# Mutations in an antibody Fv directed at the ribonuclease P protein component

The target was the protein component of bacterial ribonuclease P.

Target sequence: MQSRHRLTGSKRFSQIHVEGSSAANRLLVIRYLANGSDCSRFGFLVSKRIGNAVVRNRVKRRLREAVRLNPVKEGWDALFIARRGAETAGFQELKDATDNLLRRADLVDTRPQPTGPGQTVDQPASRDSTDVPTDGFA

Starting Fv, numbered sequentially along its heavy (H:) and light (L:) chains: VH: EVQLVQSGAEVKKPGASVKVSCKASGYTFTDYYIHWVRQAPGQGLEWIGYINPDDGKTTYRRKFQGRVTMTADTSTSTVYMELSSLRSEDTAVYYCARLDDYLVALAYWGQGTLVTVSS VL: DVQVTQSPSSLSASVGDRVTITCRSSQSLLDLKNWARLSWYLHKPGKAPQLLIYEIDDRASGVPDRFSGSGSGTDFTLTISSLQPEDFATYYCQQSIRGTFTFGQGTKVEIK

Backbone model:
Amino acid sequence: MQSRHRLTGSKRFSQIHVEGSSAANRLLVIRYLANGSDCSRFGFLVSKRIGNAVVRNRVKRRLREAVRLNPVKEGWDALFIARRGAETAGFQELKDATDNLLRRADLVDTRPQPTGPGQTVDQPASRDSTDVPTDGFA
Amino acid sequence: EVQLVQSGAEVKKPGASVKVSCKASGYTFTDYYIHWVRQAPGQGLEWIGYINPDDGKTTYRRKFQGRVTMTADTSTSTVYMELSSLRSEDTAVYYCARLDDYLVALAYWGQGTLVTVSS
Amino acid sequence: DVQVTQSPSSLSASVGDRVTITCRSSQSLLDLKNWARLSWYLHKPGKAPQLLIYEIDDRASGVPDRFSGSGSGTDFTLTISSLQPEDFATYYCQQSIRGTFTFGQGTKVEIK
Repeated sequence: MQSRHRLTGSKRFSQIHVEGSSAANRLLVIRYLANGSDCSRFGFLVSKRIGNAVVRNRVKRRLREAVRLNPVKEGWDALFIARRGAETAGFQELKDATDNLLRRADLVDTRPQPTGPGQTVDQPASRDSTDVPTDGFA
Repeated sequence: EVQLVQSGAEVKKPGASVKVSCKASGYTFTDYYIHWVRQAPGQGLEWIGYINPDDGKTTYRRKFQGRVTMTADTSTSTVYMELSSLRSEDTAVYYCARLDDYLVALAYWGQGTLVTVSS
Repeated sequence: DVQVTQSPSSLSASVGDRVTITCRSSQSLLDLKNWARLSWYLHKPGKAPQLLIYEIDDRASGVPDRFSGSGSGTDFTLTISSLQPEDFATYYCQQSIRGTFTFGQGTKVEIK
């Protein structure tokens, strides 16, 4: 369910910022905190210094897609914060930066992934006319 | 506009307590922590601690643990900082402050409250 | 406990000078699992502190481009490329780790 995986609200962002653990690379910061539930949630902060609303929304969509392509552990709230350079980075750079932080935060689920319906991380081989993501899917 | 407006100057004797208020406006009060910072004469800035106005949880710098109490009143959008067992070295300007919207640094500051402790 | 130390404690300079202030952390901010933030503030007597730089090198809104920050690990620098009359003030670095804040002791920039 899409809404159950979306982290929203300034209260929780403030709490994660203060109480959570973090890691950073050139393009991104992750802050994360256990939530005590069966579901992980992700939030994305992109400062107005990064660009106008069009630019910021594109960065957010690309980061959401990068997170969706990872098998993430459940039970965590994670906040990704875009740094300068994220607005000019290619999708593969953003994905590599996202993958790097998820691994360093120990949020990647390393169990074997189911291959059935509802799994989108590893499905390109099952559809020969699927559009390839080029500008970030939301 | 985010604004933090503090109570006026106070003069206290050693051993007394002082309670400084910080009224917030221009944003959702319970969404952001309030920090307290002081500056004694001839000294640098010193962080005291913070309060989460949503649930009242606090964190204090070890130096102030046991003497400082922060509270929040959501009905008036006001945070209070009380410092007890005052000493002359507690003479300082006390500031409340809030993080910027991206939760990185203290971007919004109150005007400061001078607390003078003298016999 | 992570401490930050500024140098110099004061300096004298003329309008138009390039000014450099350093801030040193007692622990490497890159070696911590938690990303620590380093910020710079300007403070004038009788006024509230003003945020200049956050995230080591990001200027706050409305801050002139003569202010720049740099550094990594334990050593961080605020540079004023061409000092203006309004820049005579005390400057503080500040770090945060896990939501706690520590200020440097300050650097007073005075007119020569």

All structures and binding outcomes described here were predicted computationally, and none was measured.

## Trial 1: L:W35E

In CDR-L1, L:W35 lay against target strand residues A23, A24 and V29, with its backbone hydrogen-bonded to target S22. Modelled in complex with the target, the glutamate variant appeared a far stronger binder and became the parent sequence, the basis for further mutation.

The binder shifted, bringing L:E35 against S21 and L:R37 against S22. L:E55 gained packing with V29 and a backbone hydrogen bond to R83, while H:L103 drew away from F13 and H17. An acidic side chain may have suited this strand better than a bulky hydrophobic one, although the change in pose complicated that inference.

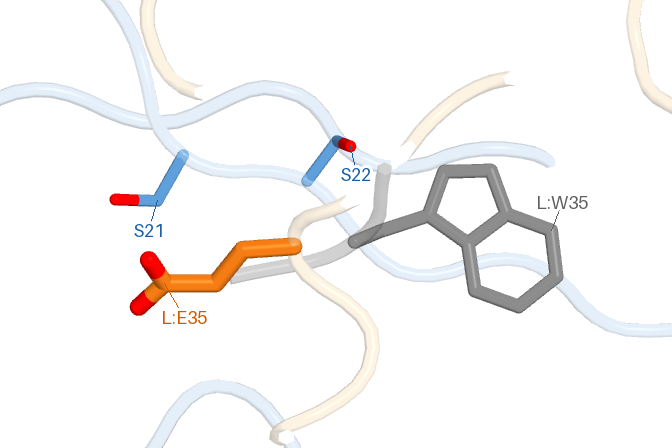
L:W35E near target S21 and S22, with the old binder laid onto the new pose, the old side chain gray, the new one orange and target residues blue. Throughout, dashed lines are the polar contacts of just the one model drawn; the description keeps to bonds found in a majority of the models.

## Trial 2: L:N34M

The neighbouring L:N34, which only grazed target S22, A23 and R104, was changed to methionine. Predicted affinity showed no real departure from the parent sequence, which was retained. The methionine rested on S21, L:R37 bonded to the H17 backbone, and L:E55 formed a salt bridge with R31, all without evident benefit.

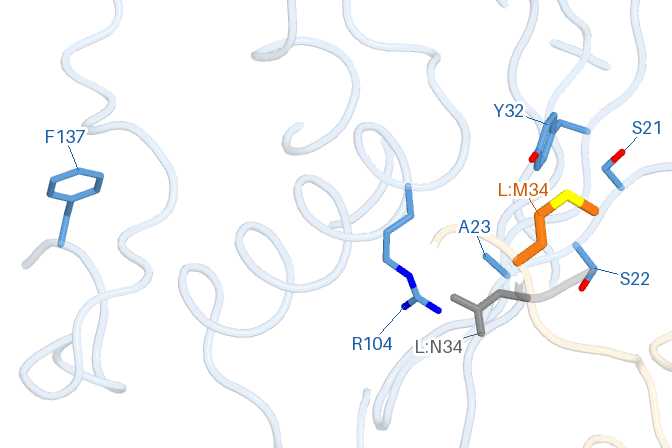
L:N34M with target S21, S22, A23 and R104.

## Trial 3: H:D31N

H:D31 in CDR-H1 lay against S10 and K11 of a target helix and bonded through its backbone to S14. Assessed against the target, the asparagine variant showed a loss in predicted affinity and was dropped.

Asparagine kept the S10 and S14 contacts but no longer packed against K11. Since the two side chains are similar in size, the loss probably reflected removal of a negative charge near that lysine.

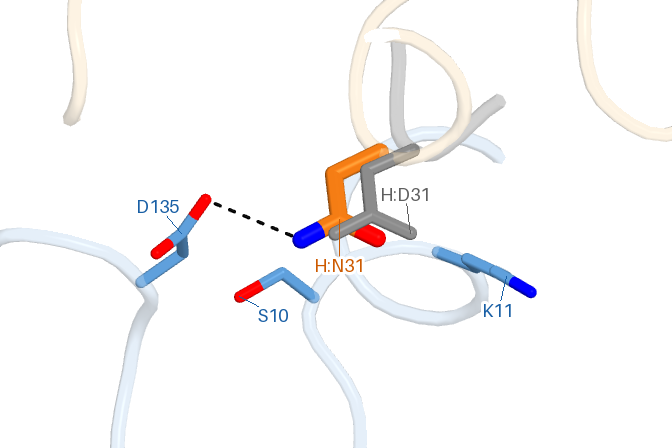
H:D31N with target S10, K11 and D135.

## Trial 4: H:L103N

H:L103 in CDR-H3, by then in only marginal contact with target H17, was replaced by asparagine. Placed in the parent sequence, the mutation shifted predicted binding favorably and was carried forward.

Asparagine was no more engaged with H17. Elsewhere, the L:E35 backbone gained a hydrogen bond to S22, while L:R37 lost its packing there. A polar residue may have been preferable where leucine had little to bury against, but the local contacts did not explain the gain.

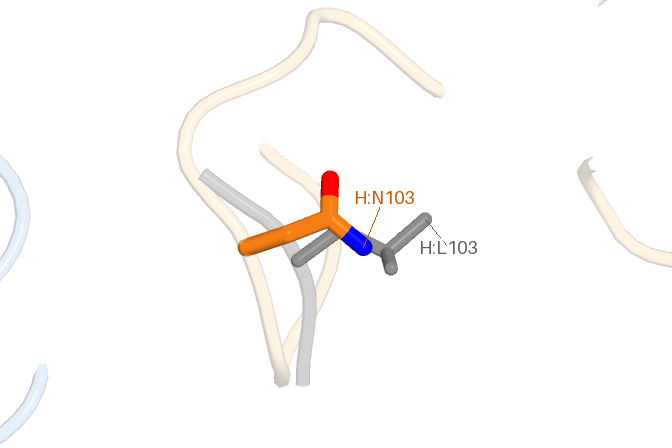
H:L103N, with no target residue close enough to be drawn.

## Trial 5: L:R37G/L:D57I

L:R37 in CDR-L1 hydrogen-bonded to target S22 but held its positive charge near R31, while L:D57 in CDR-L2 formed a salt bridge with R83. Carrying glycine and isoleucine at these positions, the binder was predicted to bind better than the parent sequence, and both mutations were kept.

Glycine only brushed S22 and R31, and isoleucine lay against R83. L:K33 and L:E35 gained backbone-to-backbone hydrogen bonds with S22, and L:E35 moved its packing from S21 to A23. Removing the arginine may have relieved repulsion and let the loop settle along the strand, though neither mutation was tested alone.

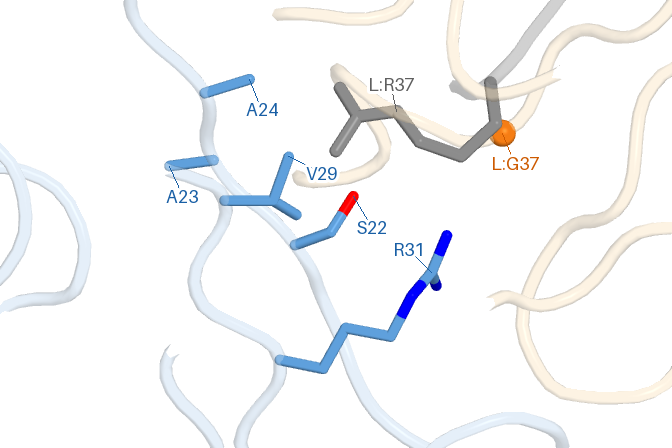
L:R37G with target S22, A23, A24, V29 and R31.

## Trial 6: L:I97V

L:I97 in CDR-L3, which had no persistent target contact, was shortened to valine. Set against the parent sequence, the variant came out about even in predicted affinity and was not adopted. Valine also stayed clear of the target, which probably explained the tolerance, although the backbone bond from L:A36 to target R31 was lost.

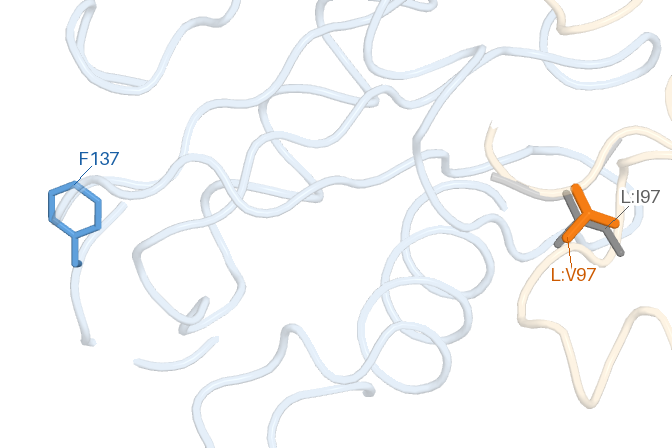
L:I97V with target F137.

## Trial 7: L:E35M

L:E35 now bonded through its backbone to target S22 and packed against A23, while its carboxylate engaged the A24 backbone and formed a salt bridge with R104. In the modelled complex, the methionine variant appeared a weaker binder and was set aside.

Methionine merely skimmed S22, A23 and R104. L:K33 lost its bond to S22, and L:A36 its contacts with V29 and R31. The carboxylate thus seemed to anchor the surrounding loop in a way that a flexible nonpolar side chain could not.

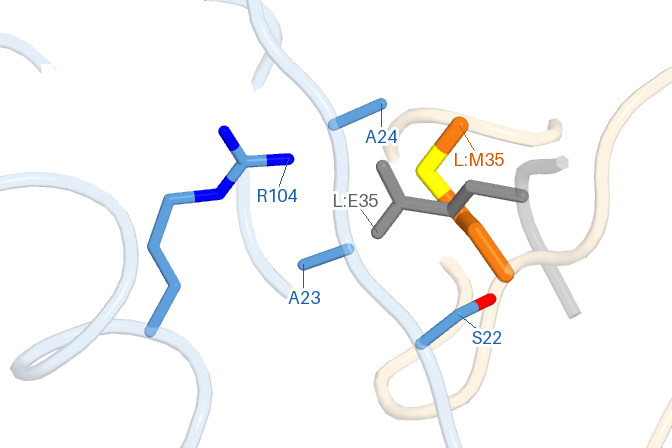
L:E35M with target S22, A23, A24 and R104.

## Trial 8: L:L32G/L:E35W

Glycine replaced L:L32, a CDR-L1 residue without stable target contacts, and tryptophan replaced L:E35, which engaged S22, A23, A24 and R104. Computed affinity declined from that of the parent sequence, and the pair was discarded.

Glycine made only glancing contacts. Tryptophan preserved the backbone bonds to S22 and lay along S22 to A24, but the R104 salt bridge was gone and L:A36 lost its hold on S22, V29 and R31. The missing carboxylate was again a plausible cause, although glycine could also have loosened the loop.

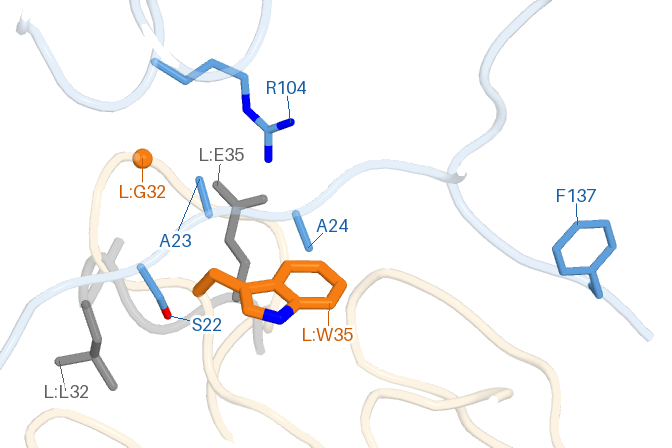
L:L32G/L:E35W with target S22, A23, A24 and R104.

## Trial 9: H:Y33F

H:Y33 in CDR-H1 covered S14, Q15 and V18 on the target helix and hydrogen-bonded to E19. Evaluated against the target, the phenylalanine variant showed essentially no change in predicted affinity, so tyrosine stayed. The ring kept its packing without the E19 bond, suggesting that the hydroxyl contributed little.

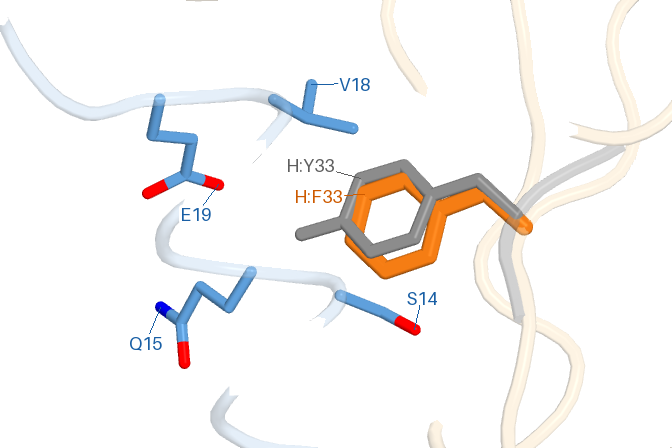
H:Y33F with target S14, Q15, V18 and E19.

## Trial 10: L:I57R/L:R98K

L:I57 rested on target R83, and L:R98 in CDR-L3 lightly touched V18, E19 and G20. Introducing arginine and lysine, respectively, left predicted binding about where it was, and the parent sequence stood.

L:R57 still packed against R83 and added a hydrogen bond to the target R26 backbone, which may have offset the repulsion between the arginines. L:K98 remained at the fringe, near V18, E19 and S21.

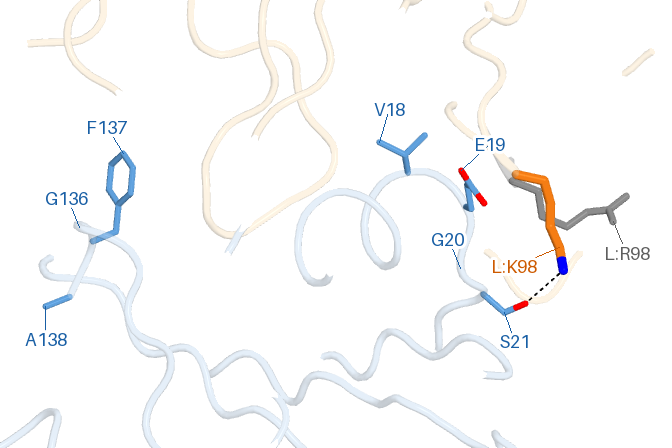
L:R98K with target V18, E19, G20 and S21.

## Trial 11: L:E35W/L:R98K

Lysine at the peripheral L:R98 was next paired with tryptophan at L:E35, the residue linking CDR-L1 to target S22 to A24 and R104. With both mutations, the binder was expected to bind worse than the parent sequence, and neither was kept.

The pose shifted. Lysine packed against E19, but tryptophan retained only a backbone bond to S22, and L:K33 and L:A36 lost their bonds to that serine. As in the other variants lacking L:E35, a looser fit between loop and strand was the likely explanation.

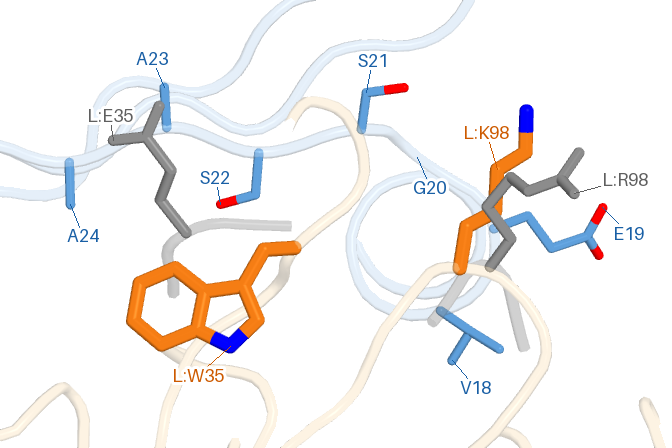
L:E35W/L:R98K with target residues V18 to A24.

## Trial 12: H:Y33T/H:Y50L

Threonine replaced H:Y33, which contacted target S14, Q15, V18 and E19, and leucine replaced H:Y50 of CDR-H2, which also met V18. The predicted affinity came out far behind that of the parent sequence, and both tyrosines were retained.

In an altered pose, leucine still reached V18, but threonine scarcely did and lost the other helix contacts. H:V104 and L:A36 also disengaged from R31. Given the tolerance for phenylalanine, losing the ring at H:33 was a plausible cause, but its effect could not be separated from that of H:Y50L.

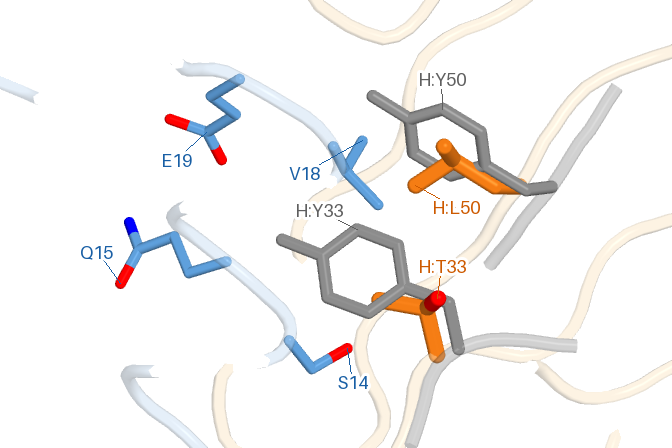
H:Y33T/H:Y50L with target S14, Q15, V18 and E19.

## Trial 13: L:R98K

L:R98, in faint contact with target V18, E19 and G20, was changed to lysine alone. Modelled with the target, the variant seemed no different as a binder and was not taken forward.

Lysine preserved the charge and only grazed V18, E19 and S21. Its neutrality here pointed to L:E35W as the source of the decline in trial 11, and suggested that L:I57R had been roughly neutral in trial 10.

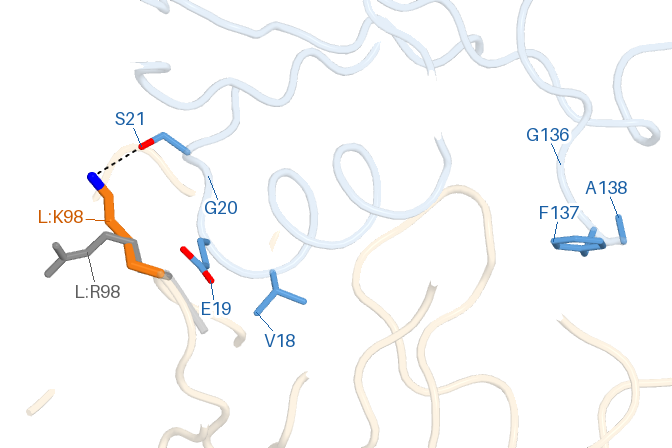
L:R98K beside target V18, E19, G20 and S21.

## Trial 14: H:Y50R/H:D54W

In CDR-H2, arginine replaced H:Y50, which lay on target V18, and tryptophan replaced H:D54, which packed against K11 and formed a salt bridge with it. Predicted affinity fell steeply from that of the parent sequence, and the variant was rejected.

The complex could not be modelled reliably, so the new contacts were unknown. Placing a charge beside the nonpolar V18 and removing an acidic partner of K11 could each have been harmful, but both explanations remained conjecture.

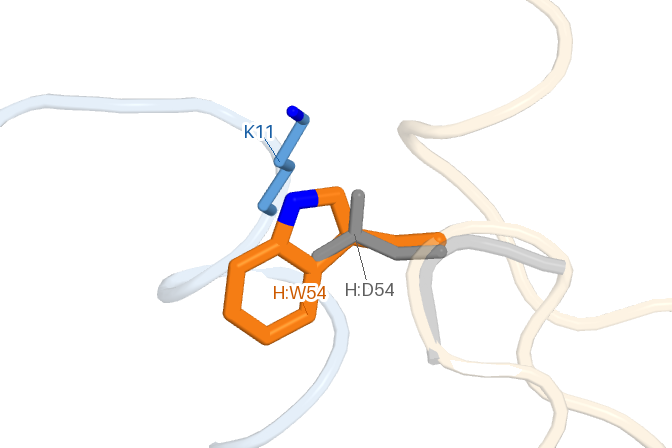
H:D54W near target K11, with the variant laid onto the pose of the parent sequence.

## Trial 15: H:Y102V

H:Y102 in CDR-H3 spanned target L45, in a strand, and S47, in the following loop. Assessed against the target, the valine variant lost predicted affinity and was dropped. Valine kept the L45 contact but not that with S47, probably because the short, branched side chain lacked the reach of the ring.

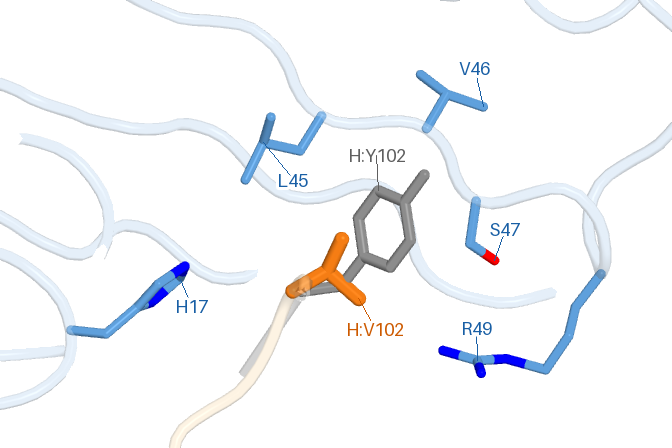
H:Y102V with target H17, L45, V46, S47 and R49.

## Trial 16: L:E55Q

L:E55 in CDR-L2 sat against target V29 and bonded through its backbone to R83. Glutamine, placed in the parent sequence, left predicted binding essentially unchanged and was not adopted. Both contacts survived, which suggested that the charge mattered little in this setting.

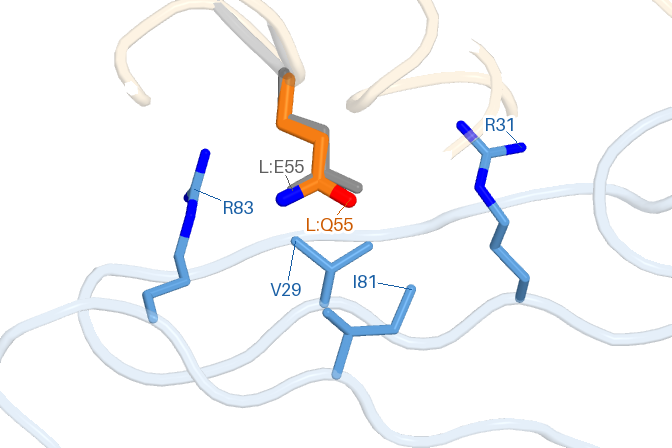
L:E55Q with target V29, R31, I81 and R83.

## Trial 17: H:D101L/L:N34S

H:D101 in CDR-H3 made only slight contact with target H17 and L45, as did L:N34 with S22. Carrying leucine and serine at these positions, the binder was predicted to bind better than the parent sequence, and both mutations were kept.

Leucine packed against S10, F13 and L45, and its backbone hydrogen-bonded to H17, whereas serine remained marginal at S22. CDR-H1 adjusted along the helix, with H:D31 now hydrogen-bonding to S10 and H:Y32 taking over the packing against S14 from H:Y33. Covering the hydrophobic F13 and L45 offered a plausible explanation, although no variant isolated either mutation.

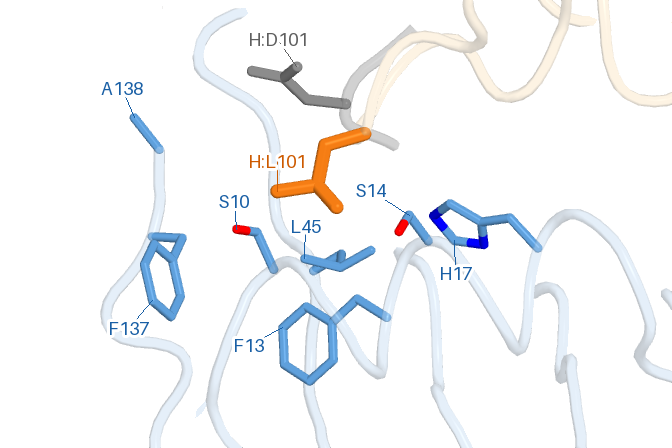
H:D101L with target S10, F13, S14, H17 and L45.

## The combined variant: H:D101L/H:L103N/L:N34S/L:W35E/L:R37G/L:D57I

The design from trial 17 was the best of the series. Its interface was modelled with confidence, and it was predicted to bind far better than the starting Fv.

Final sequence: VH: EVQLVQSGAEVKKPGASVKVSCKASGYTFTDYYIHWVRQAPGQGLEWIGYINPDDGKTTYRRKFQGRVTMTADTSTSTVYMELSSLRSEDTAVYYCARLDLYNVALAYWGQGTLVTVSS VL: DVQVTQSPSSLSASVGDRVTITCRSSQSLLDLKSEAGLSWYLHKPGKAPQLLIYEIIDRASGVPDRFSGSGSGTDFTLTISSLQPEDFATYYCQQSIRGTFTFGQGTKVEIK

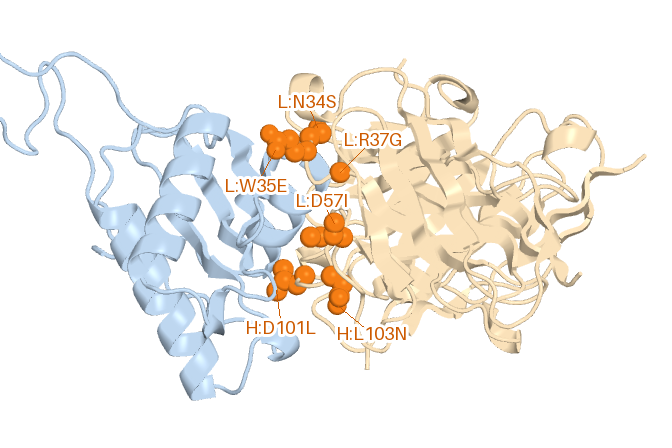
The final complex, with the target pale blue, the binder pale orange and the side chains that differ from the start as orange spheres.

## What the predictions favored

Along the target strand from S22 to A24, the predictions favored backbone pairing with CDR-L1 and a glutamate at L:35, able to reach the A24 backbone and R104. Variants with methionine or tryptophan there consistently fared worse. Glycine at L:37, in place of an arginine near target R31, was favored jointly with isoleucine at L:57.

On the helix from S10 to E19, the favored design offered acidic residues to K11 and aromatic rings to V18. Neutralizing H:D31 weakened predicted binding, and the large losses came from replacing H:Y50 together with either H:Y33 or H:D54. Phenylalanine sufficed at H:33.

In CDR-H3, the predictions preferred tyrosine over valine at H:102, against target L45 and S47, and asparagine over leucine at the lightly engaged H:103. Leucine at H:101, against F13 and L45, was favored in combination with L:N34S.

L:34, L:55, L:97 and L:98 each tolerated the single substitution tried. The changes to avoid, on these predictions, were those that removed acidic partners from target K11 and R104 or aromatic cover from V18 and the stretch from L45 to S47.